# Swapping residues on a minibinder for a Uma2 family endonuclease

The target is a Uma2 family endonuclease from Cytophagales: MEAVVELPDYEAERGKPIPSKNHAIIQSNLLVELTLNYRGTYQFLSEISLENPRAVPDVAIFSPMPYDPLHDEVRLNQIPLGVIEIMSPSQTQDELIDKAEAYFQAGVQSYWLVNPVFRIVHILHSRDEYTNVTEGTLTDSRLNISLPLANLFQ

The starting binder has 69 residues: MSNEERFKEVIRKAETVILTLPLALKLQKWFVEGKSKKNIKEAKEAVKVVLKKAKKLMEEIYEEAKKVN

This is the structural model for those sequences.
């Protein structure tokens, strides 16, 4: 009898909850807004596994990347310029803070934290520099990215 | 929608607000502990907005609750 290979649990491997409908809507809207307006300036990857820190952000922001059908990577060693995470009610305060600190220690420049219930985006550049976008235009001054906040929650 | 379904929906909505509010407020607390004057000003404004949005949501849920017979 052959040994059964046990596959990793989705939440355990990714270090975050299974995405809900609203999470998926926001993630899709983010990719549309960002890619349509900033392709060529940035590469936006959803659900990419990172090596440092070991994480799978909802959206990662990189400098442009060539597509090469003969050279693929399962876990990226490159540090993203920015990371976007969509909050789940099941997450703890310690999890959110620990993630932000780990990303900054690795060299990430911008960390966006999206609150789906209150429809707020927190944009963090460091422990000492952040803004809260509660209406109007979301602007990340470090990456020079702007988008209408309301477009994320539709 | 039946009264039972409406009642369960009111509870679920209230629980959603209650579970999310601490996360939003505690993030602001974390930034204030960094002691930057800019962060303190930013946090004060953000806390006001968070509380206002939570109040509006709870008022809407309360109005829905009044419709349950």
């Amino acid at each position: 009898m052959e040994a059964v290979v046990e596959l990793p649990d989705y939440e355990a491997e990714r270090g975050k909850p299974i995405p809900s409908k609203n999470h998926a809507i926001i993630q899709s809207n983010l990719l549309v807004e960002l890619t349509l307006n900033y392709r060529g300036t940035y590469q936006f990857l959803s659900e990419i596994s990172l090596e440092n820190p070991r994480a799978v952000p909802d959206v990662a922001i990189f400098s442009p990347m060539p597509y090469d059908p003969l050279h693929d990577e399962v876990r990226l060693n490159q540090i993203p310029l920015g990371v976007i995470e969509i909050m789940s009610p099941s997450q703890t305060q310690d999890e959110l803070i620990d993630k932000a600190e780990a990303y900054f220690q690795a060299g990430v420049q911008s960390y966006w934290l999206v609150n789906p219930v209150f429809r707020i985006v927190h944009i963090l550049h460091s422990r000492d520099e952040y803004t809260n976008v509660t209406e109007g235009t979301l602007t990340d001054s470090r990456l020079n990215i702007s988008l209408p906040l309301a477009n994320l929650f539709q | 929608m039946s009264n039972e379904e409406r009642f369960k929906e009111v509870i679920r909505k209230a629980e959603t607000v209650i579970l999310t509010l601490p996360l939003a407020l505690k993030l602001q607390k974390w930034f204030v502990e960094g002691k930057s004057k800019k962060n303190i000003k930013e946090a004060k404004e953000a806390v006001k907005v968070v509380l206002k949005k939570a109040k509006k949501l709870m008022e809407e849920i309360y109005e829905e609750a009044k419709k349950v017979n």

Two binder helices lie across the site. The first reaches the target's M87–T92 loop, the helix carrying Q93 and I97, and a strand surface around H122, L124 and Y130. The second runs past target Y130, N132 and T134, and both meet the loop residue F118.

All structures and outcomes here are computed predictions, untested by experiment. Each step alters the baseline, meaning the best design so far, and every swap is in the binder.

## Step 1: F31A

Binder F31, on the first helix, rests against target L124, R127 and Y130. The alanine variant is predicted to underperform the baseline. A31 only grazes Y130, and although binder L27 picks up that tyrosine, binder E42 loses it. A methyl group probably leaves too much of this patch uncovered.

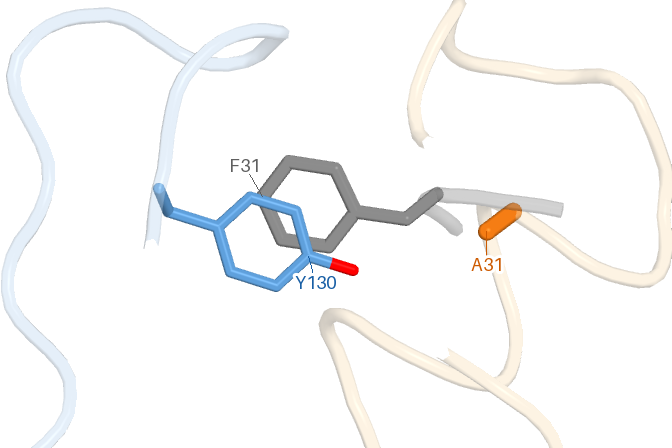
F31A beside target Y130, with the old binder laid onto the new pose; in close-ups the old side chain is gray, the new one orange and target residues blue. The close-ups each come from a single predicted structure, whose polar contacts are dashed; only those that persist from model to model count as bonds in the text.

## Step 2: L21K

Binder L21, also on the first helix, touches target F118. My reading of the prediction is that L21K greatly weakens binding. No reliable pose emerges, so I can only infer that a charge is unwelcome among the nonpolar side chains around that ring.

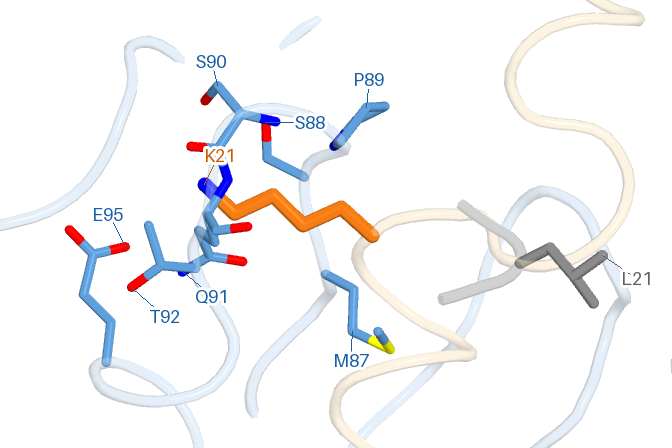
L21K laid onto the earlier design's pose, with target M87–T92 and E95.

## Step 3: L23I+E42I

Binder L23 contacts target M87, T92, Q93 and L96, while E42, on the second helix, lies against target Y130 and hydrogen-bonds to N132. Predicted affinity after both swaps stands about level with the baseline, and neither is kept. I23 retains M87 and Q93, and I42 retains only Y130. Unless the swaps offset each other, the glutamate's hydrogen bonds seem to add little.

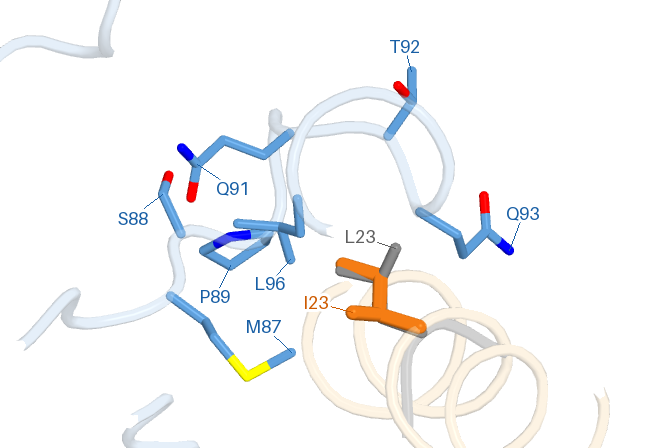
L23I with target residues including M87, T92, Q93 and L96.

## Step 4: A24M+K26S

On the first helix, A24 touches target F118 and K26 leans on target Q93. The pair is predicted to roughly match the baseline, which stays. M24 extends to target M87, N115, I120 and H122 as well as F118, and S26 hydrogen-bonds to Q93. There appears to be room for a flexible side chain at 24, but the extra contact brings no net gain in this pairing.

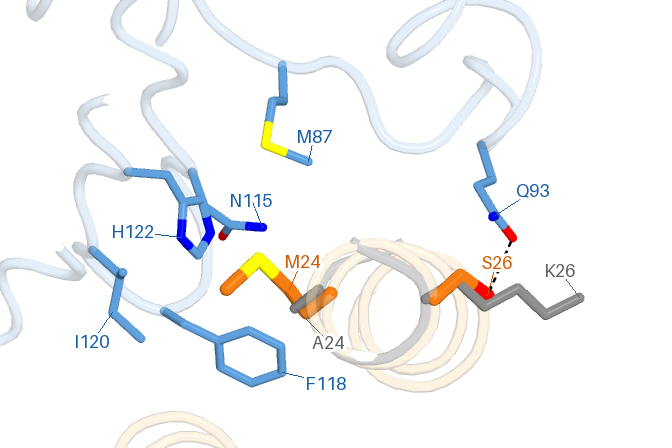
A24M+K26S with target M87, Q93, N115, F118, I120 and H122.

## Step 5: T20S+F31L

Binder T20 sits against target V117 and F118, and binder F31 covers target L124, R127 and Y130. I expect these swaps to leave binding about unchanged, and they are not carried forward. S20 keeps the threonine's partners, while L31 holds L124 and Y130 but loses R127. Leucine probably supplies nonpolar bulk that alanine lacks.

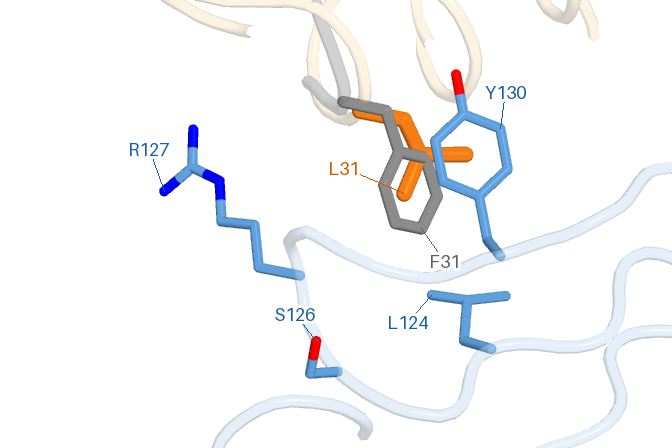
F31L with target L124, S126, R127 and Y130.

## Step 6: L23Q+Q28R

Binder L23 lies by target M87, T92, Q93 and L96, and Q28, further along the first helix, touches target Y130 and hydrogen-bonds to it and N132. Computed affinity after these swaps stands far below the baseline. The binder cannot be placed with confidence. Either lost nonpolar packing or the long, charged arginine could be responsible, and this step cannot separate them.

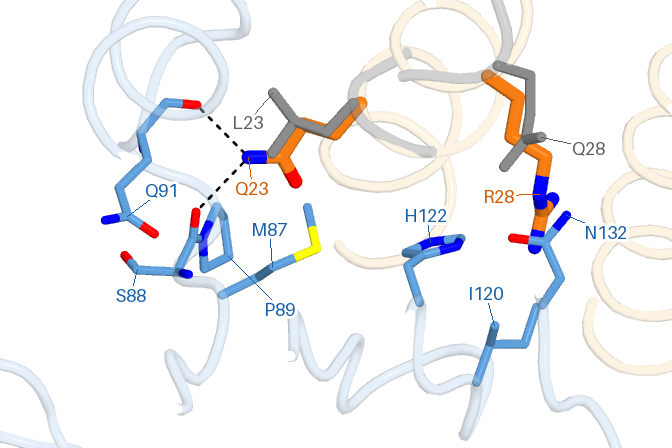
L23Q+Q28R with target residues including M87, P89, H122 and N132.

## Step 7: F31L

Now the binder's ring over target L124, R127 and Y130 is replaced on its own. F31L is predicted to perform much like the baseline, so F31 stays. Here leucine reaches the same partners as phenylalanine, suggesting that the position needs hydrophobic bulk but not necessarily an aromatic ring.

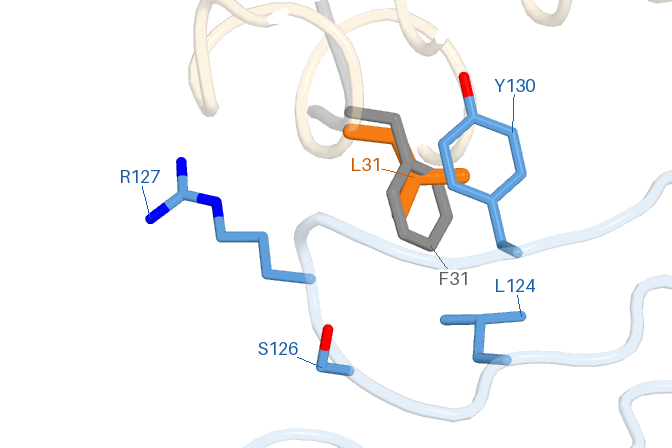
F31L alone, with target L124, S126, R127 and Y130.

## Step 8: W30E

Binder W30 spans I97 and E101 on the target's helix and reaches target L124 and R127. I expect W30E to weaken binding severely. There is no dependable pose to inspect, but glutamate removes a broad nonpolar surface and would put a negative charge near E101, and both are plausible costs.

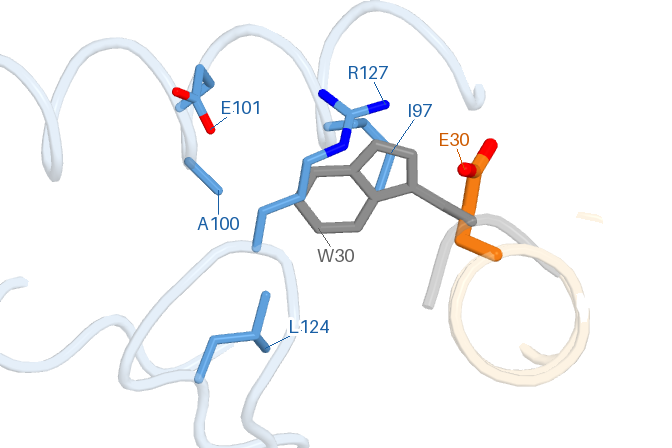
W30E with target I97, A100, E101, L124 and R127.

## Step 9: T20S

This swap removes just a methyl group from binder T20, next to target V117 and F118. Modelled affinity stands about level with the baseline, which keeps its threonine. Serine touches the same residues, so the methyl looks dispensable.

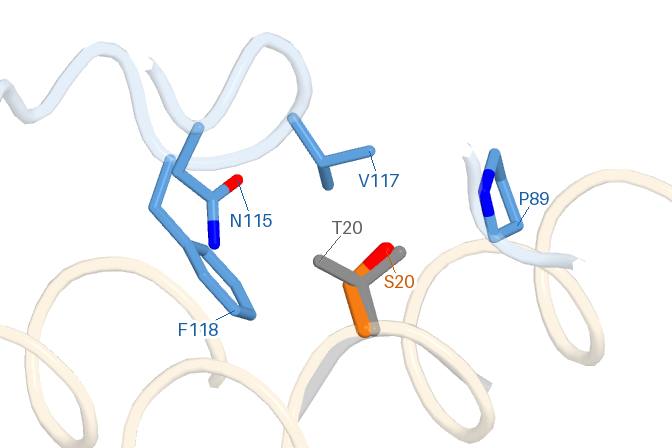
T20S with target P89, N115, V117 and F118.

## Step 10: L27T+K53Q

Binder L27 meets target H122. On the second helix, K53 lies along target F118 and I120 and hydrogen-bonds to the backbones of F118 and T134. The pair is predicted to underperform the baseline, and its placement is uncertain. Threonine offers less nonpolar reach, and glutamine lacks lysine's length and charge, so either might explain the loss.

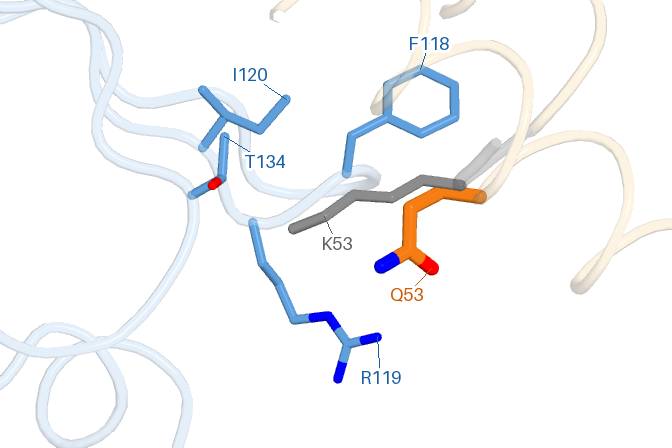
K53Q with target F118, R119, I120 and T134.

## Step 11: P22G+L23K

Binder P22, in the first helix, makes no consistent target contact, while its neighbour L23 touches target M87, T92, Q93 and L96. My reading of the prediction is that P22G+L23K strengthens binding, and it becomes the baseline.

The G22 backbone hydrogen-bonds to Q93. K23 still lies against M87 and Q93 and adds hydrogen bonds to the backbone of target S88, P89 and Q91. Removing proline frees a backbone NH, and lysine's amine suits a loop's exposed carbonyls. Either could help, so the credit belongs to the pair.

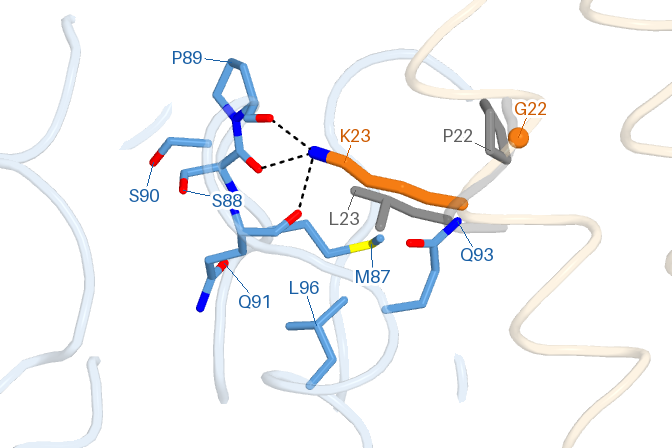
P22G+L23K with target M87–Q91, Q93 and L96.

## Step 12: A24L+L27S

Binder A24 faces target F118, and L27, a turn away, faces target H122. Predicted affinity after these swaps stands far below the new baseline. L24 only brushes target N115, F118 and H122, while S27 contacts target Q93. Binder K23 and Q28 lose their hydrogen bonds to target S88 and N132, respectively. Branched leucine may fit less easily than methionine at 24, or shrinking 27 may cost packing, as it may in step 10.

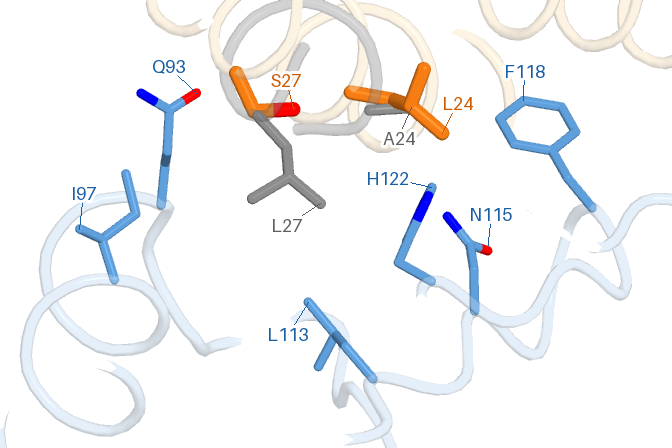
A24L+L27S with target Q93, I97, L113, N115, F118 and H122.

## Step 13: T16I

Binder T16, on the first helix, just skims target V117. T16I is predicted to roughly match the baseline and is not kept. Isoleucine does settle against V117, but the contact is probably too peripheral to matter.

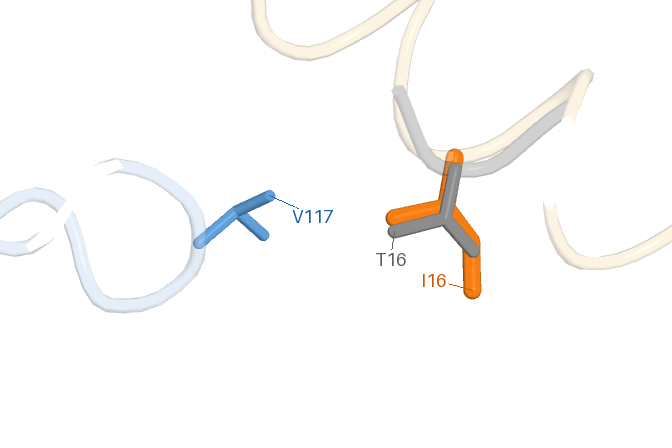
T16I with target V117.

## Step 14: Q28R

In this baseline, binder Q28 hydrogen-bonds to target N132. I expect Q28R to weaken binding sharply. No trustworthy pose results, and the likely reason is that arginine's size or charge does not suit a spot occupied by a neutral amide. This swap could account for step 6, leaving the effect of L23Q unknown.

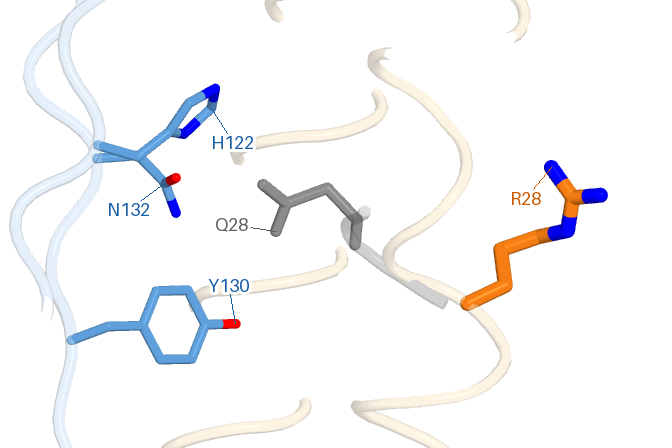
Q28R laid onto the earlier design's pose, with target H122, Y130 and N132.

## Step 15: K23G+K53I

Both binder lysines hydrogen-bond to target backbone, K23 at S88, P89 and Q91, and K53 at F118. K23 also touches target M87 and Q93, and K53 touches target F118 and I120. Computed affinity after the swaps stands below the baseline. G23 scarcely reaches Q93, and I53 keeps only its packing against F118. Neither has a side chain that can donate a hydrogen bond, though lost packing may matter as much, and I cannot apportion the cost.

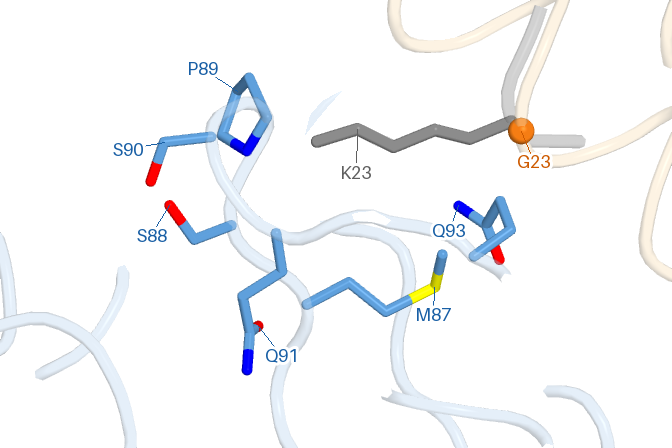
K23G with target M87–Q91 and Q93.

## Step 16: G34S

Binder G34, late in the first helix, makes only glancing contact with target D128. G34S is predicted to outperform the baseline by a wide margin and is carried forward.

S34 also hardly touches D128, so its own contacts do not explain the gain. Elsewhere, binder L27 gains packing against target L124, binder Q28 against target Y130, and binder W30 against target A100. Serine may restrict a flexible backbone and help seat the helix, but that is an inference.

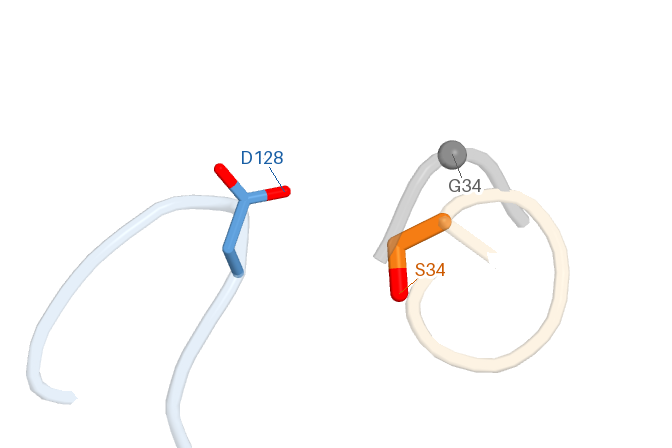
G34S beside target D128, with the old binder laid onto the new pose.

## Step 17: K23L+A46G

Binder K23 hydrogen-bonds to the backbone of target S88, P89 and Q91 and now lies against T92, Q93 and L96. On the binder's second helix, A46 touches target N132. I expect the pair to leave binding about unchanged, so the baseline stays.

L23 trades the hydrogen bonds for packing across target M87, P89, Q91, Q93 and L96, while G46 nearly loses N132. Leucine thus seems a workable alternative to lysine. That hints at a role for P22G in step 11, although no variant isolates it.

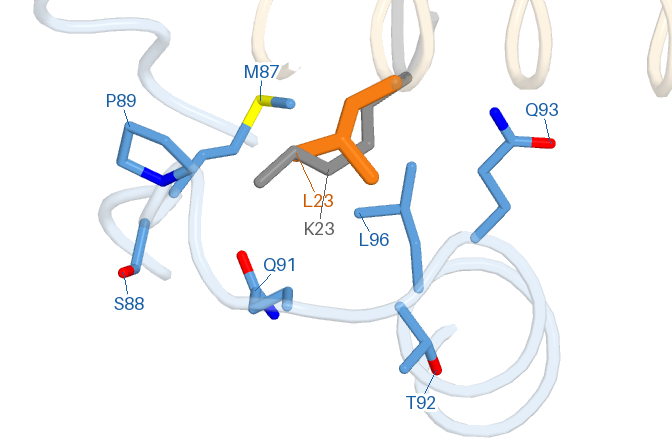
K23L with target M87, S88, P89, Q91, T92, Q93 and L96.

## The resulting design

The best design carries P22G+L23K+G34S: MSNEERFKEVIRKAETVILTLGKALKLQKWFVESKSKKNIKEAKEAVKVVLKKAKKLMEEIYEEAKKVN

It is predicted to bind far better than the start, with a confidently modelled interface that includes salt bridges from binder K26 to target D94 and from binder E33 to target R127.

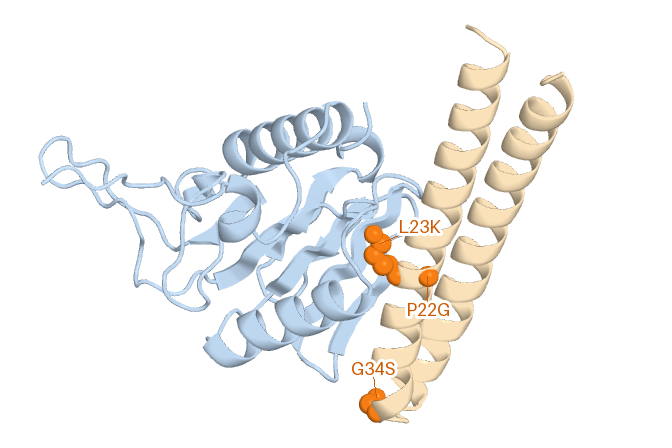
The whole final complex, with the target pale blue, the binder pale orange and the side chains that differ from the start as orange spheres.

## What this target wants from a binder

The predictions favor a first helix that presents substantial nonpolar side chains: L21 against target F118, W30 across target I97, A100 and E101, and phenylalanine or leucine at 31 over target L124 and Y130. Binder L27, near target H122, probably belongs in this group, though it changes only alongside other swaps. The second helix completes the cover of F118 with V50, K53, A54 and L57.

Around that core, they favor glutamine at binder position 28, facing target Y130 and N132, and serine over glycine at 34, the clearest single improvement. Glycine at 22 works with either lysine or leucine at 23. Lysine at 53 is worth keeping for its reach to the target backbone, although that evidence also comes from paired swaps.

They disfavor lysine at 21, arginine at 28, glutamate at 30 and alanine at 31, and give reason for caution about small polar residues at 27 or glycine at 23. Added contact at 16 or 24 brings no predicted gain in the variants tried, so preserving the central packing comes before enlarging the footprint.